Substitutions in an antibody Fv against a DUF2185 protein

The target is a DUF2185 domain-containing protein from Bacillota. The surface that the binder covers consists of strands bearing methionines and other nonpolar side chains, bordered by an aspartate-rich loop and an acidic helix. All structures and outcomes here come from computation, not measurement.

Target sequence: MFGKKKVFEDLPNTMVLTTKEVIANKRGILFVSHDADDGMWQFHCGTDVDMEDAMMVALEEIIDFDPAITAIADLPLGWVAWREDITSPWKREEAN

Starting Fv: VH: EVQLVQSGGGLVKPGGSLRLSCAASGIEIDLDLMSWVRQAPGKGLEWVSVIFLLGKTYYADSVKGRFTISRDNSKNTLYLQMNSLRAEDTAVYYCARFGYSSRSYGGLDYWGQGTLVTVSS VL: DIQMTQSPSSLSASVGDRVTITCRASQSIRKYLNWYQQKPGKAPKLLIYAASNLESGVPSRFSGSGSETEFTLTISSLHPDDFATYYCQQYYFGHPFTFGQGTKVEIK

Predicted complex (target, then binder):
Amino acid sequence: MFGKKKVFEDLPNTMVLTTKEVIANKRGILFVSHDADDGMWQFHCGTDVDMEDAMMVALEEIIDFDPAITAIADLPLGWVAWREDITSPWKREEAN
Amino acid sequence: EVQLVQSGGGLVKPGGSLRLSCAASGIEIDLDLMSWVRQAPGKGLEWVSVIFLLGKTYYADSVKGRFTISRDNSKNTLYLQMNSLRAEDTAVYYCARFGYSSRSYGGLDYWGQGTLVTVSS
Amino acid sequence: DIQMTQSPSSLSASVGDRVTITCRASQSIRKYLNWYQQKPGKAPKLLIYAASNLESGVPSRFSGSGSETEFTLTISSLHPDDFATYYCQQYYFGHPFTFGQGTKVEIK
């Protein structure tokens, strides 16, 4: 796993979305989106994000929380990445 | 019903210290971003600092190394520790909550009443 | 850092006039741009978030438009209560909440 390190082009203090469920460490980050309409990054556990569960964090905070997301730092606008569990490889697909 | 009640301002000599407090009610400060914004007399708004949910803090260049933002979640209170104060730090200081409304969008939707800090010989 | 530049710095207008205030970002901020109103002696009040969305309780005569680097706040018909200073603010990059220098609206 030690090829070129991918980095997010976004600045480390970029505001990104996660969830209470991720932060409480109940489940890992299993779903990432790079949203076409507003450029937002979302990191959650694969369920629909409820606004009551949403949490705004700095990009570097969520990277420090789960460094495995750097593997999809090059995810294009309008794409999603997901994995079945924290030991599974990321899969990517264009969002509808 | 949301209130941010500020305290801790006043007159201080250059080189001195003050701690500003911002006690919140009607919201939980550990669920949103909290910020300090200041306004020198007759001037515009200048952000000072922000604390993110997981504890990362960011500061304006003009206050880095001298000011520290912090919070006590058990008291639902935001703080700004101001050290090595200078005349140019004279301003009204506001605490504010960044609330979001739709996915990633939001703004500073609740503000404290403002606390005057005067740094003068 | 992203510099936010407002124009004009001040303006005078009569009740009923259409008022337009411009905010320009030094680089693209997509739609991460808010507008605030501040009356003398008071804390700022959020008017518009995400460039064009009206905050709850804000009169419909206020509107916002723009994206990327150029944004506009419009008051379609100025009321006496709109005498205030208006600030744009970005929250996309760097130091969140970078503000424009403000636009003072004086009612003639």

HC and LC mark the binder's heavy and light chains, each numbered sequentially rather than by an antibody scheme. Every step is compared with the current lead, the best design so far.

Step 1. HC Leu53 to Phe and HC Leu54 to Val, both in CDR-H2, give a poorer predicted binder. HC Phe53 still lies against target Met55 and Val57 and adds Ile23. The shorter HC Val54 keeps its backbone hydrogen bond to target Glu61 but no longer reaches Ile23 or Val57, a loss the neighboring ring may not offset. The starting design remains the current lead.

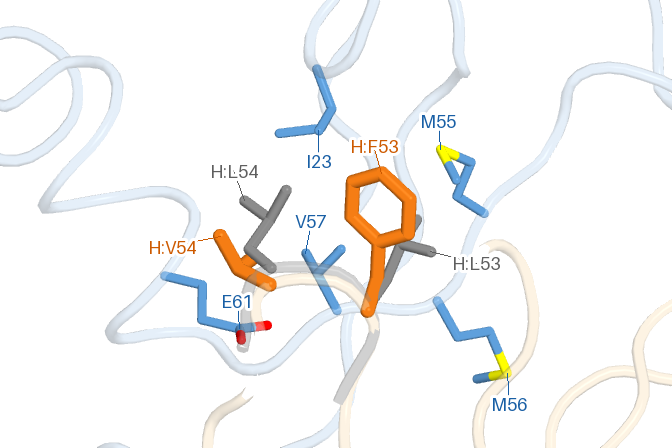
HC Leu53 to Phe and Leu54 to Val near target Ile23, Met55, Val57 and Glu61, with old side chains gray, new ones orange and target residues blue. Dashes in these pictures mark polar contacts in a single prediction; only those that persist from model to model count as bonds in the text.

Step 2. HC Arg103 to Pro, HC Ser104 to Asn and LC Tyr92 to Asn leave predicted binding about the same. In CDR-H3, HC Pro103 trades salt bridges with target Asp35 and Asp37 for contact with Met51. HC Asn104 preserves serine's hydrogen bond to target Asp38, and LC position 92 has no steady contact either way. The arginine's salt bridges thus seem replaceable, but the substitutions are not kept.

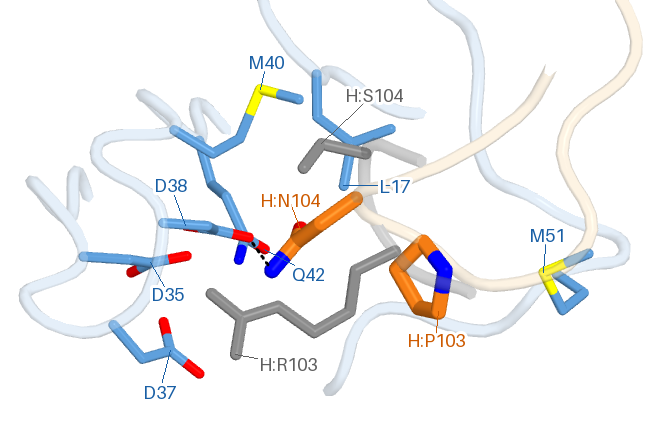
HC Arg103 to Pro and Ser104 to Asn beside target Asp35, Asp37, Asp38 and Met51.

Step 3. HC Tyr58 to Asn with LC Tyr92 to Ile is predicted to destabilize the complex greatly. HC Tyr58, in CDR-H2, rests on target Asn13 and Ala58 and hydrogen-bonds to Glu60, whereas LC Tyr92 has no lasting contact. Losing the HC ring is the likelier cause, though the variant cannot be placed reliably enough to check.

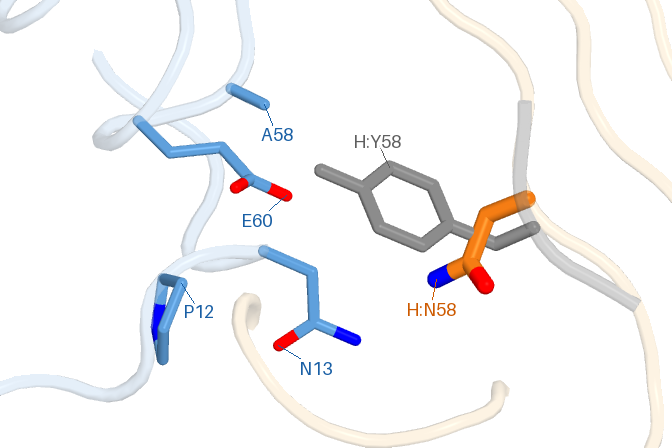
HC Tyr58 to Asn, overlaid on the earlier pose, near target Asn13, Ala58 and Glu60.

Step 4. With HC Leu33 to Met and HC Leu54 to Tyr, the design is a poorer predicted binder. HC Met33, in CDR-H1, retains target Met15 but loses Met56, while HC Tyr54 exchanges target Val57 for Phe65. The hydrogen bond from HC Ser104 to target Asp38 also disappears. The leucines may simply fit these nonpolar strands better.

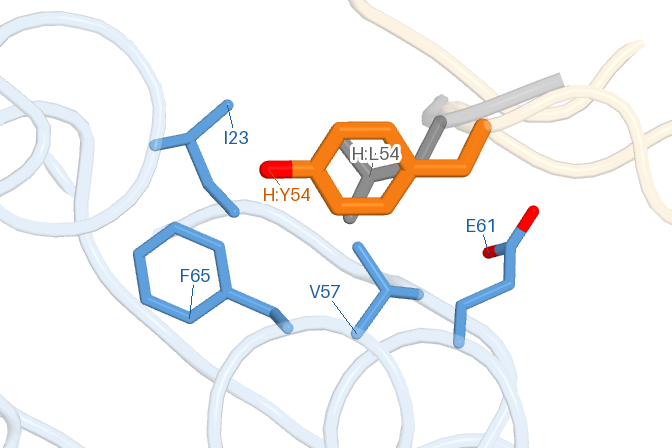
HC Leu54 to Tyr among target Ile23, Val57, Glu61 and Phe65.

Step 5. HC Phe52 to Lys and LC Tyr91 to Phe are predicted to destabilize the complex. HC Phe52 covers target Met15, Val57 and Ala58, but the lysine lies against Glu61 instead. LC position 91 moves from target Met15 to Met56. The binder shifts, and HC Leu54 and Gly55 lose their backbone hydrogen bonds to target Glu61, suggesting that a charge suits this nonpolar site badly.

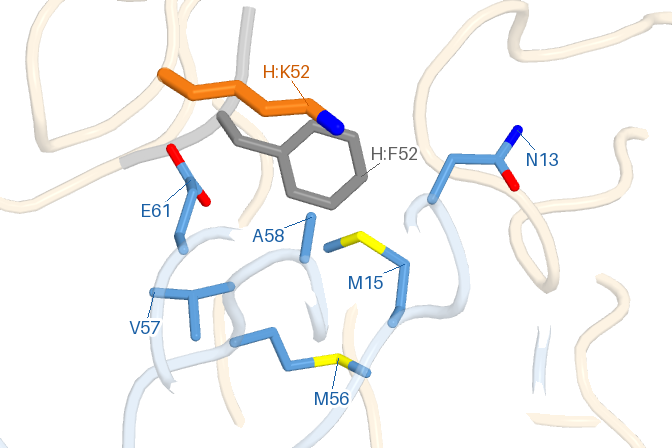
HC Phe52 to Lys with target Met15, Val57, Ala58 and Glu61.

Step 6. Pairing HC Phe52 to Asn with HC Ser102 to Ile makes little difference to predicted binding. HC Asn52 leaves the nonpolar patch to hydrogen-bond with target Glu61, the binder shifts, and the same backbone bonds break. However, HC Ile102 settles against target Val49, Met51 and Ala54, where serine only grazes Met51. This added packing may compensate. Neither substitution is carried forward.

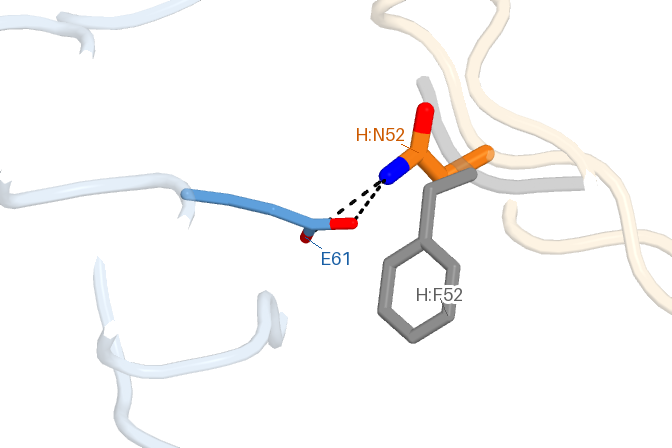
HC Phe52 to Asn beside target Glu61, with the old binder overlaid on the new pose.

Step 7. HC Leu33 to Phe plus HC Tyr58 to Ser yields a poorer predicted binder. HC Phe33 loses target Met56. HC Ser58 hydrogen-bonds to target Asn13 but gives up the tyrosine's contacts with Ala58 and Glu60. As in step 3, a small polar residue may be unable to span this site, although neither step tests that alone.

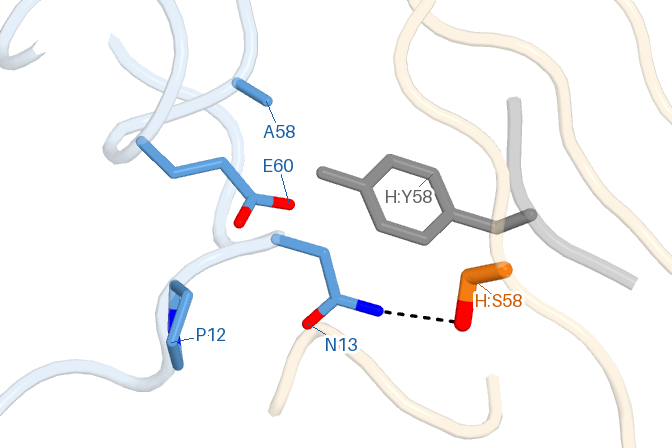
HC Tyr58 to Ser near target Pro12, Asn13, Ala58 and Glu60.

Step 8. Together, HC Phe52 to Met and LC Phe97 to Trp are predicted to stabilize the complex. HC Met52 covers the same target residues as phenylalanine. In CDR-L3, the larger LC Trp97 reaches target Met15 from a position with no steady contact before, while HC Leu33 and Phe98 ease away from that methionine. LC Phe93 also gains target Met40. The indole's reach plausibly helps, and both substitutions enter the current lead.

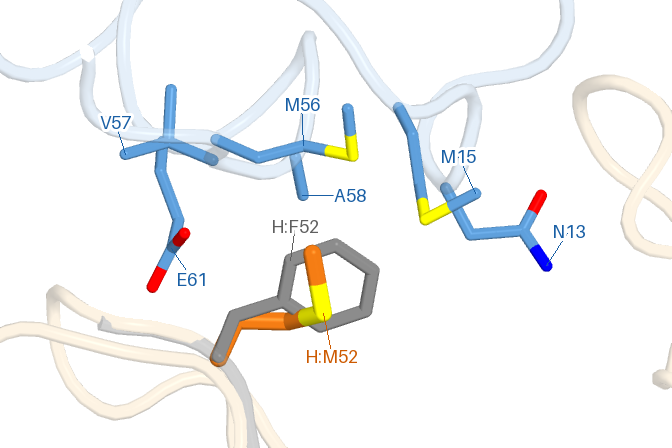
HC Phe52 to Met with target Met15, Val57 and Ala58.

Step 9. HC Leu33 to Tyr and HC Tyr105 to Val make a poorer predicted binder. HC Tyr33 adds target Met15 to the existing Met56 contact, and HC Val105 drops a faint contact with target Asp38. The cost may arise elsewhere: HC Met52 loses target Val57, and HC Ser104 lets go of target Asp38 and Met40.

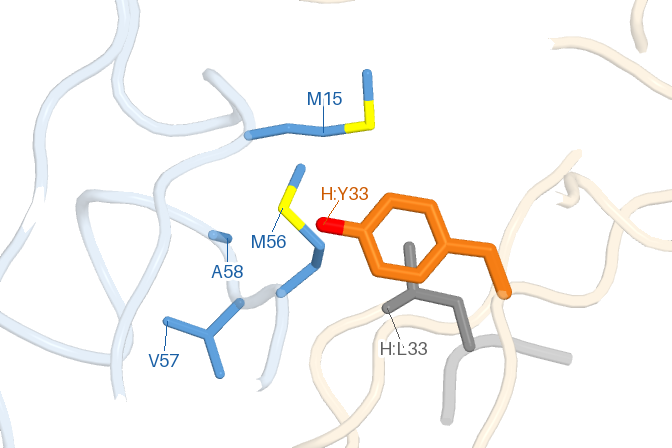
HC Leu33 to Tyr near target Met15 and Met56.

Step 10. Combining HC Gly55 to Ser with HC Phe98 to Gly is predicted to destabilize the complex. HC Ser55 maintains the backbone hydrogen bond to target Glu61. HC Phe98 only brushes target Met15 and Met56, so glycine removes little direct contact, yet HC Ser104 again disengages. The ring may help hold CDR-H3 in shape, which flexible glycine would do poorly.

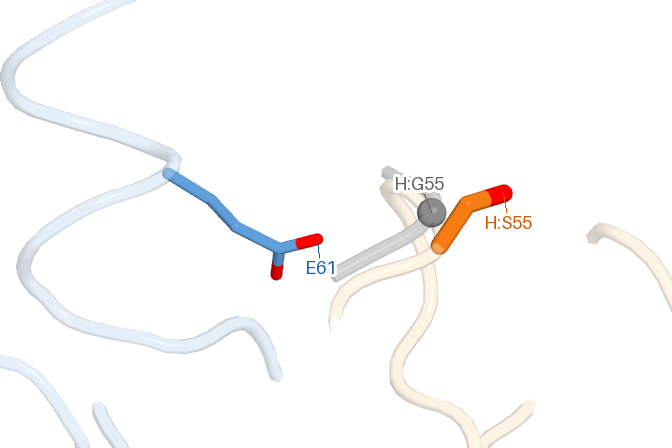
HC Gly55 to Ser beside target Glu61.

Step 11. The variant carrying HC Lys56 to Ser, HC Arg103 to Asn and LC Tyr32 to Asn is a poorer predicted binder. HC Ser56 gains a hydrogen bond to target Glu61 but forfeits the salt bridge with Glu60. HC Asn103 loses target Met51, the arginine's partner in the current lead. In CDR-L1, LC Asn32 still bonds to the backbone of target Asp38 but lacks the ring's packing. These shorter side chains probably cover too little surface.

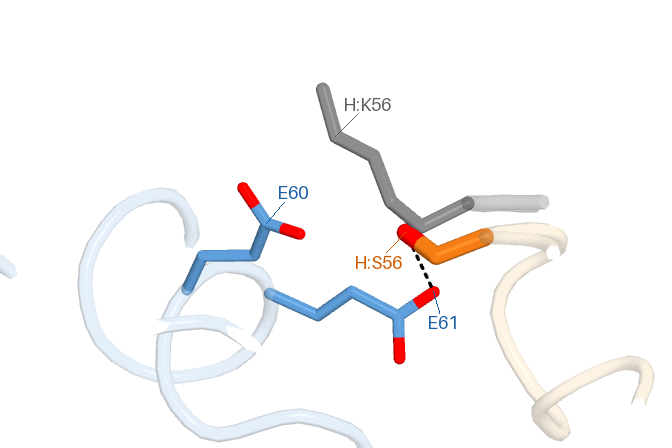
HC Lys56 to Ser with target Glu60 and Glu61.

Step 12. HC Leu33 to Ala, HC Arg103 to Asn and LC Tyr32 to His are predicted to destabilize the complex. HC Ala33 falls short of target Met56, HC Asn103 only skims target Met51, and LC His32 touches target Asp38 without the hydrogen bond. HC Ser104 also detaches. Gains elsewhere, including a salt bridge from HC Lys56 to target Asp64, apparently do not make up the difference.

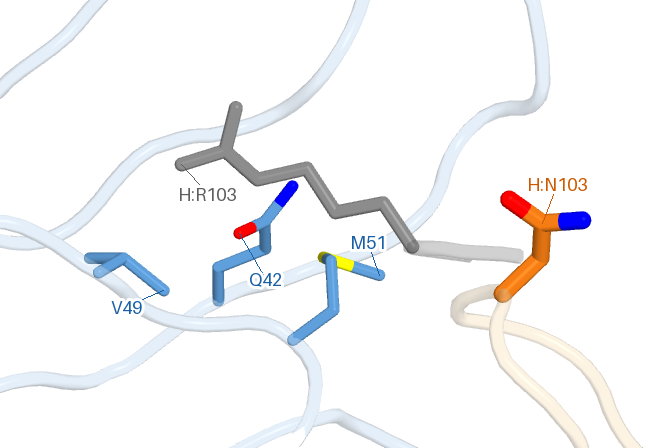
HC Arg103 to Asn near target Gln42, Val49 and Met51.

Step 13. HC Leu54 to Asn, LC Arg30 to Tyr and LC Gly94 to Asn produce a far poorer predicted binder. In the current lead, HC Leu54 sits against target Ile23, Val57 and Glu61, LC Arg30 meets target Asp38, and LC Gly94 lightly touches the target loop around Asn13. Replacing nonpolar packing with an amide and removing a positive charge near aspartates could both hurt, but the variant's pose is too uncertain to tell.

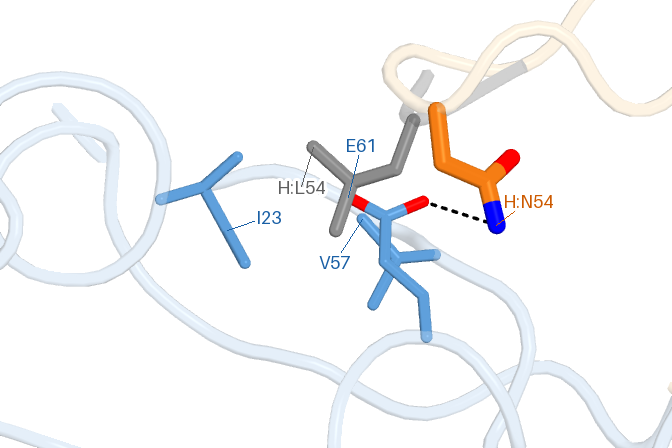
HC Leu54 to Asn near target Ile23, Val57 and Glu61.

Step 14. HC Met52 to Phe with LC His95 to Pro gives a better predicted binder. The restored HC Phe52 keeps target Met15, Val57 and Ala58, and HC Phe98 regains Met15. LC Pro95 forms a backbone hydrogen bond to target Asn13, where histidine has no steady contact. Proline may hold CDR-L3 in a suitable shape, though its share cannot be separated from phenylalanine's. This variant becomes the current lead.

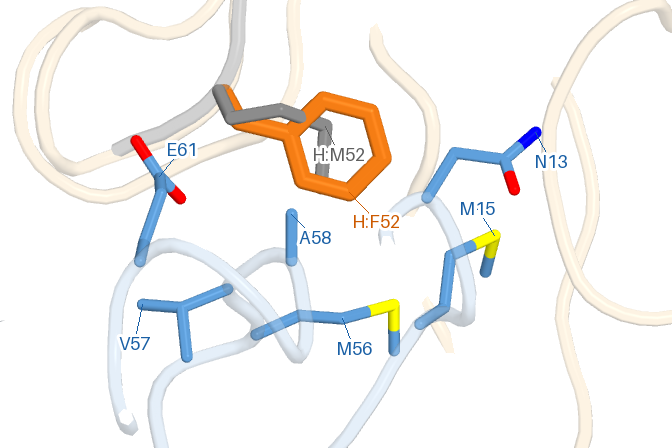
HC Met52 to Phe with target Met15, Val57 and Ala58.

Step 15. HC Leu53 to Val, HC Ser104 to Lys and HC Tyr105 to Phe are predicted to stabilize the complex. HC Val53 retains target Met55 and Val57, and HC Phe105 loses target Asp38. Where serine meets only target Asp38 and Met40, HC Lys104 forms salt bridges with Asp35, Asp37 and Asp38 and lies along Leu17 and Met40. A nonpolar stem with a positive tip suits this site and is the likeliest explanation. All three substitutions join the current lead.

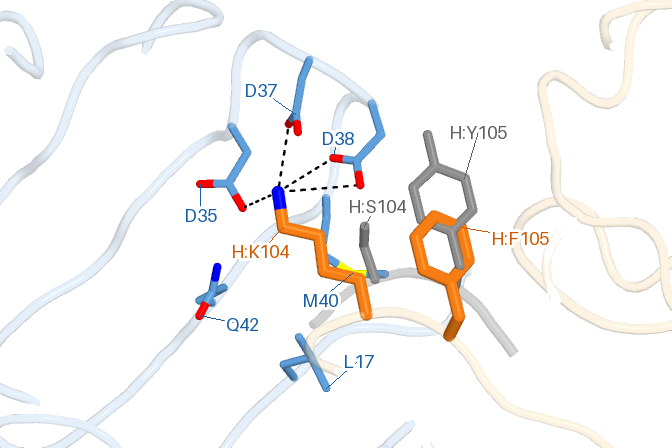
HC Ser104 to Lys and Tyr105 to Phe near target Leu17, Asp35, Asp37, Asp38 and Met40.

Step 16. With HC Lys104 to Arg, LC Phe93 to Met and LC Gly94 to Pro, the design is a poorer predicted binder. HC Arg104 keeps the charge but loses target Asp37 and Met40. LC Met93 adds packing but gives up a backbone-to-backbone hydrogen bond with target Met15, while LC Pro94 presses on target Leu11 and Asn13. The lost polar bonds may outweigh the new packing, and the current lead stands.

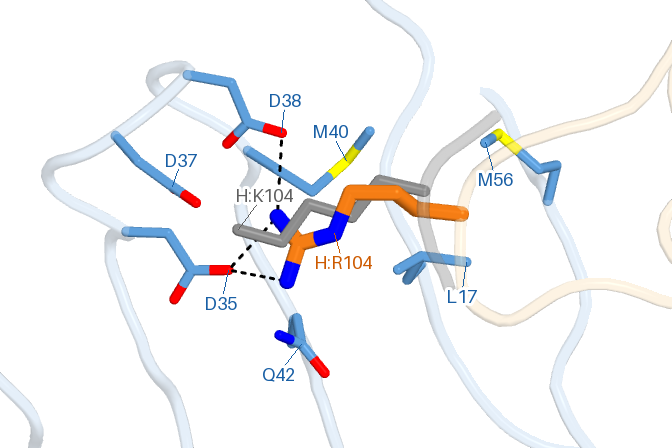
HC Lys104 to Arg among target Leu17, Asp35, Asp37, Asp38 and Met40.

The best design overall comes from step 15 and is a far better predicted binder than the start, with a confidently modelled interface. It carries HC Leu53 to Val, Ser104 to Lys and Tyr105 to Phe, along with LC His95 to Pro and Phe97 to Trp.

Final Fv: VH: EVQLVQSGGGLVKPGGSLRLSCAASGIEIDLDLMSWVRQAPGKGLEWVSVIFVLGKTYYADSVKGRFTISRDNSKNTLYLQMNSLRAEDTAVYYCARFGYSSRKFGGLDYWGQGTLVTVSS VL: DIQMTQSPSSLSASVGDRVTITCRASQSIRKYLNWYQQKPGKAPKLLIYAASNLESGVPSRFSGSGSETEFTLTISSLHPDDFATYYCQQYYFGPPWTFGQGTKVEIK

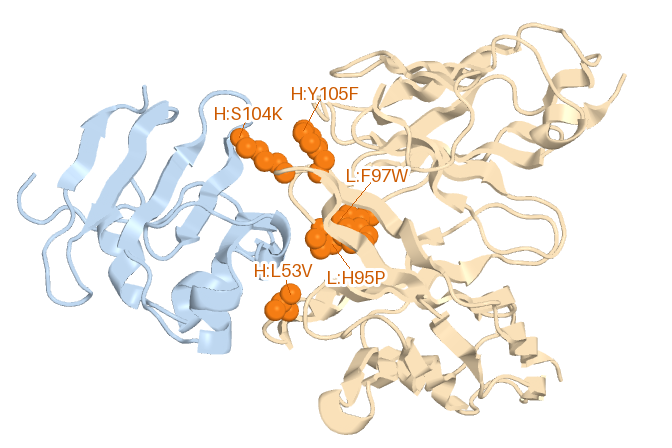
The whole final complex, with the target pale blue, the binder pale orange and side chains that differ from the start as orange spheres.

Because substitutions come in groups, the preferences at single positions are inferences. Over the target's strands, the predictions favor nonpolar cover: Phe or Met at HC 52 and Trp at LC 97 on target Met15, Leu at HC 33 and Tyr at HC 100 on target Met56, and aliphatic residues at HC 53 and 54 on target Val57, with Leu preferred at HC 54.

Around the edges, they favor Lys at HC 104 among the target's aspartates, and Lys at HC 56 and Tyr at HC 58 beside target Glu60. They also favor loops that make backbone hydrogen bonds, from CDR-H2 to target Glu61 and from CDR-L3, with Pro at LC 95, to target Asn13 and Met15. They argue against small polar residues at HC 58, lysine at HC 52, glycine at HC 98, and changes that pull HC 104 away from the acidic loop.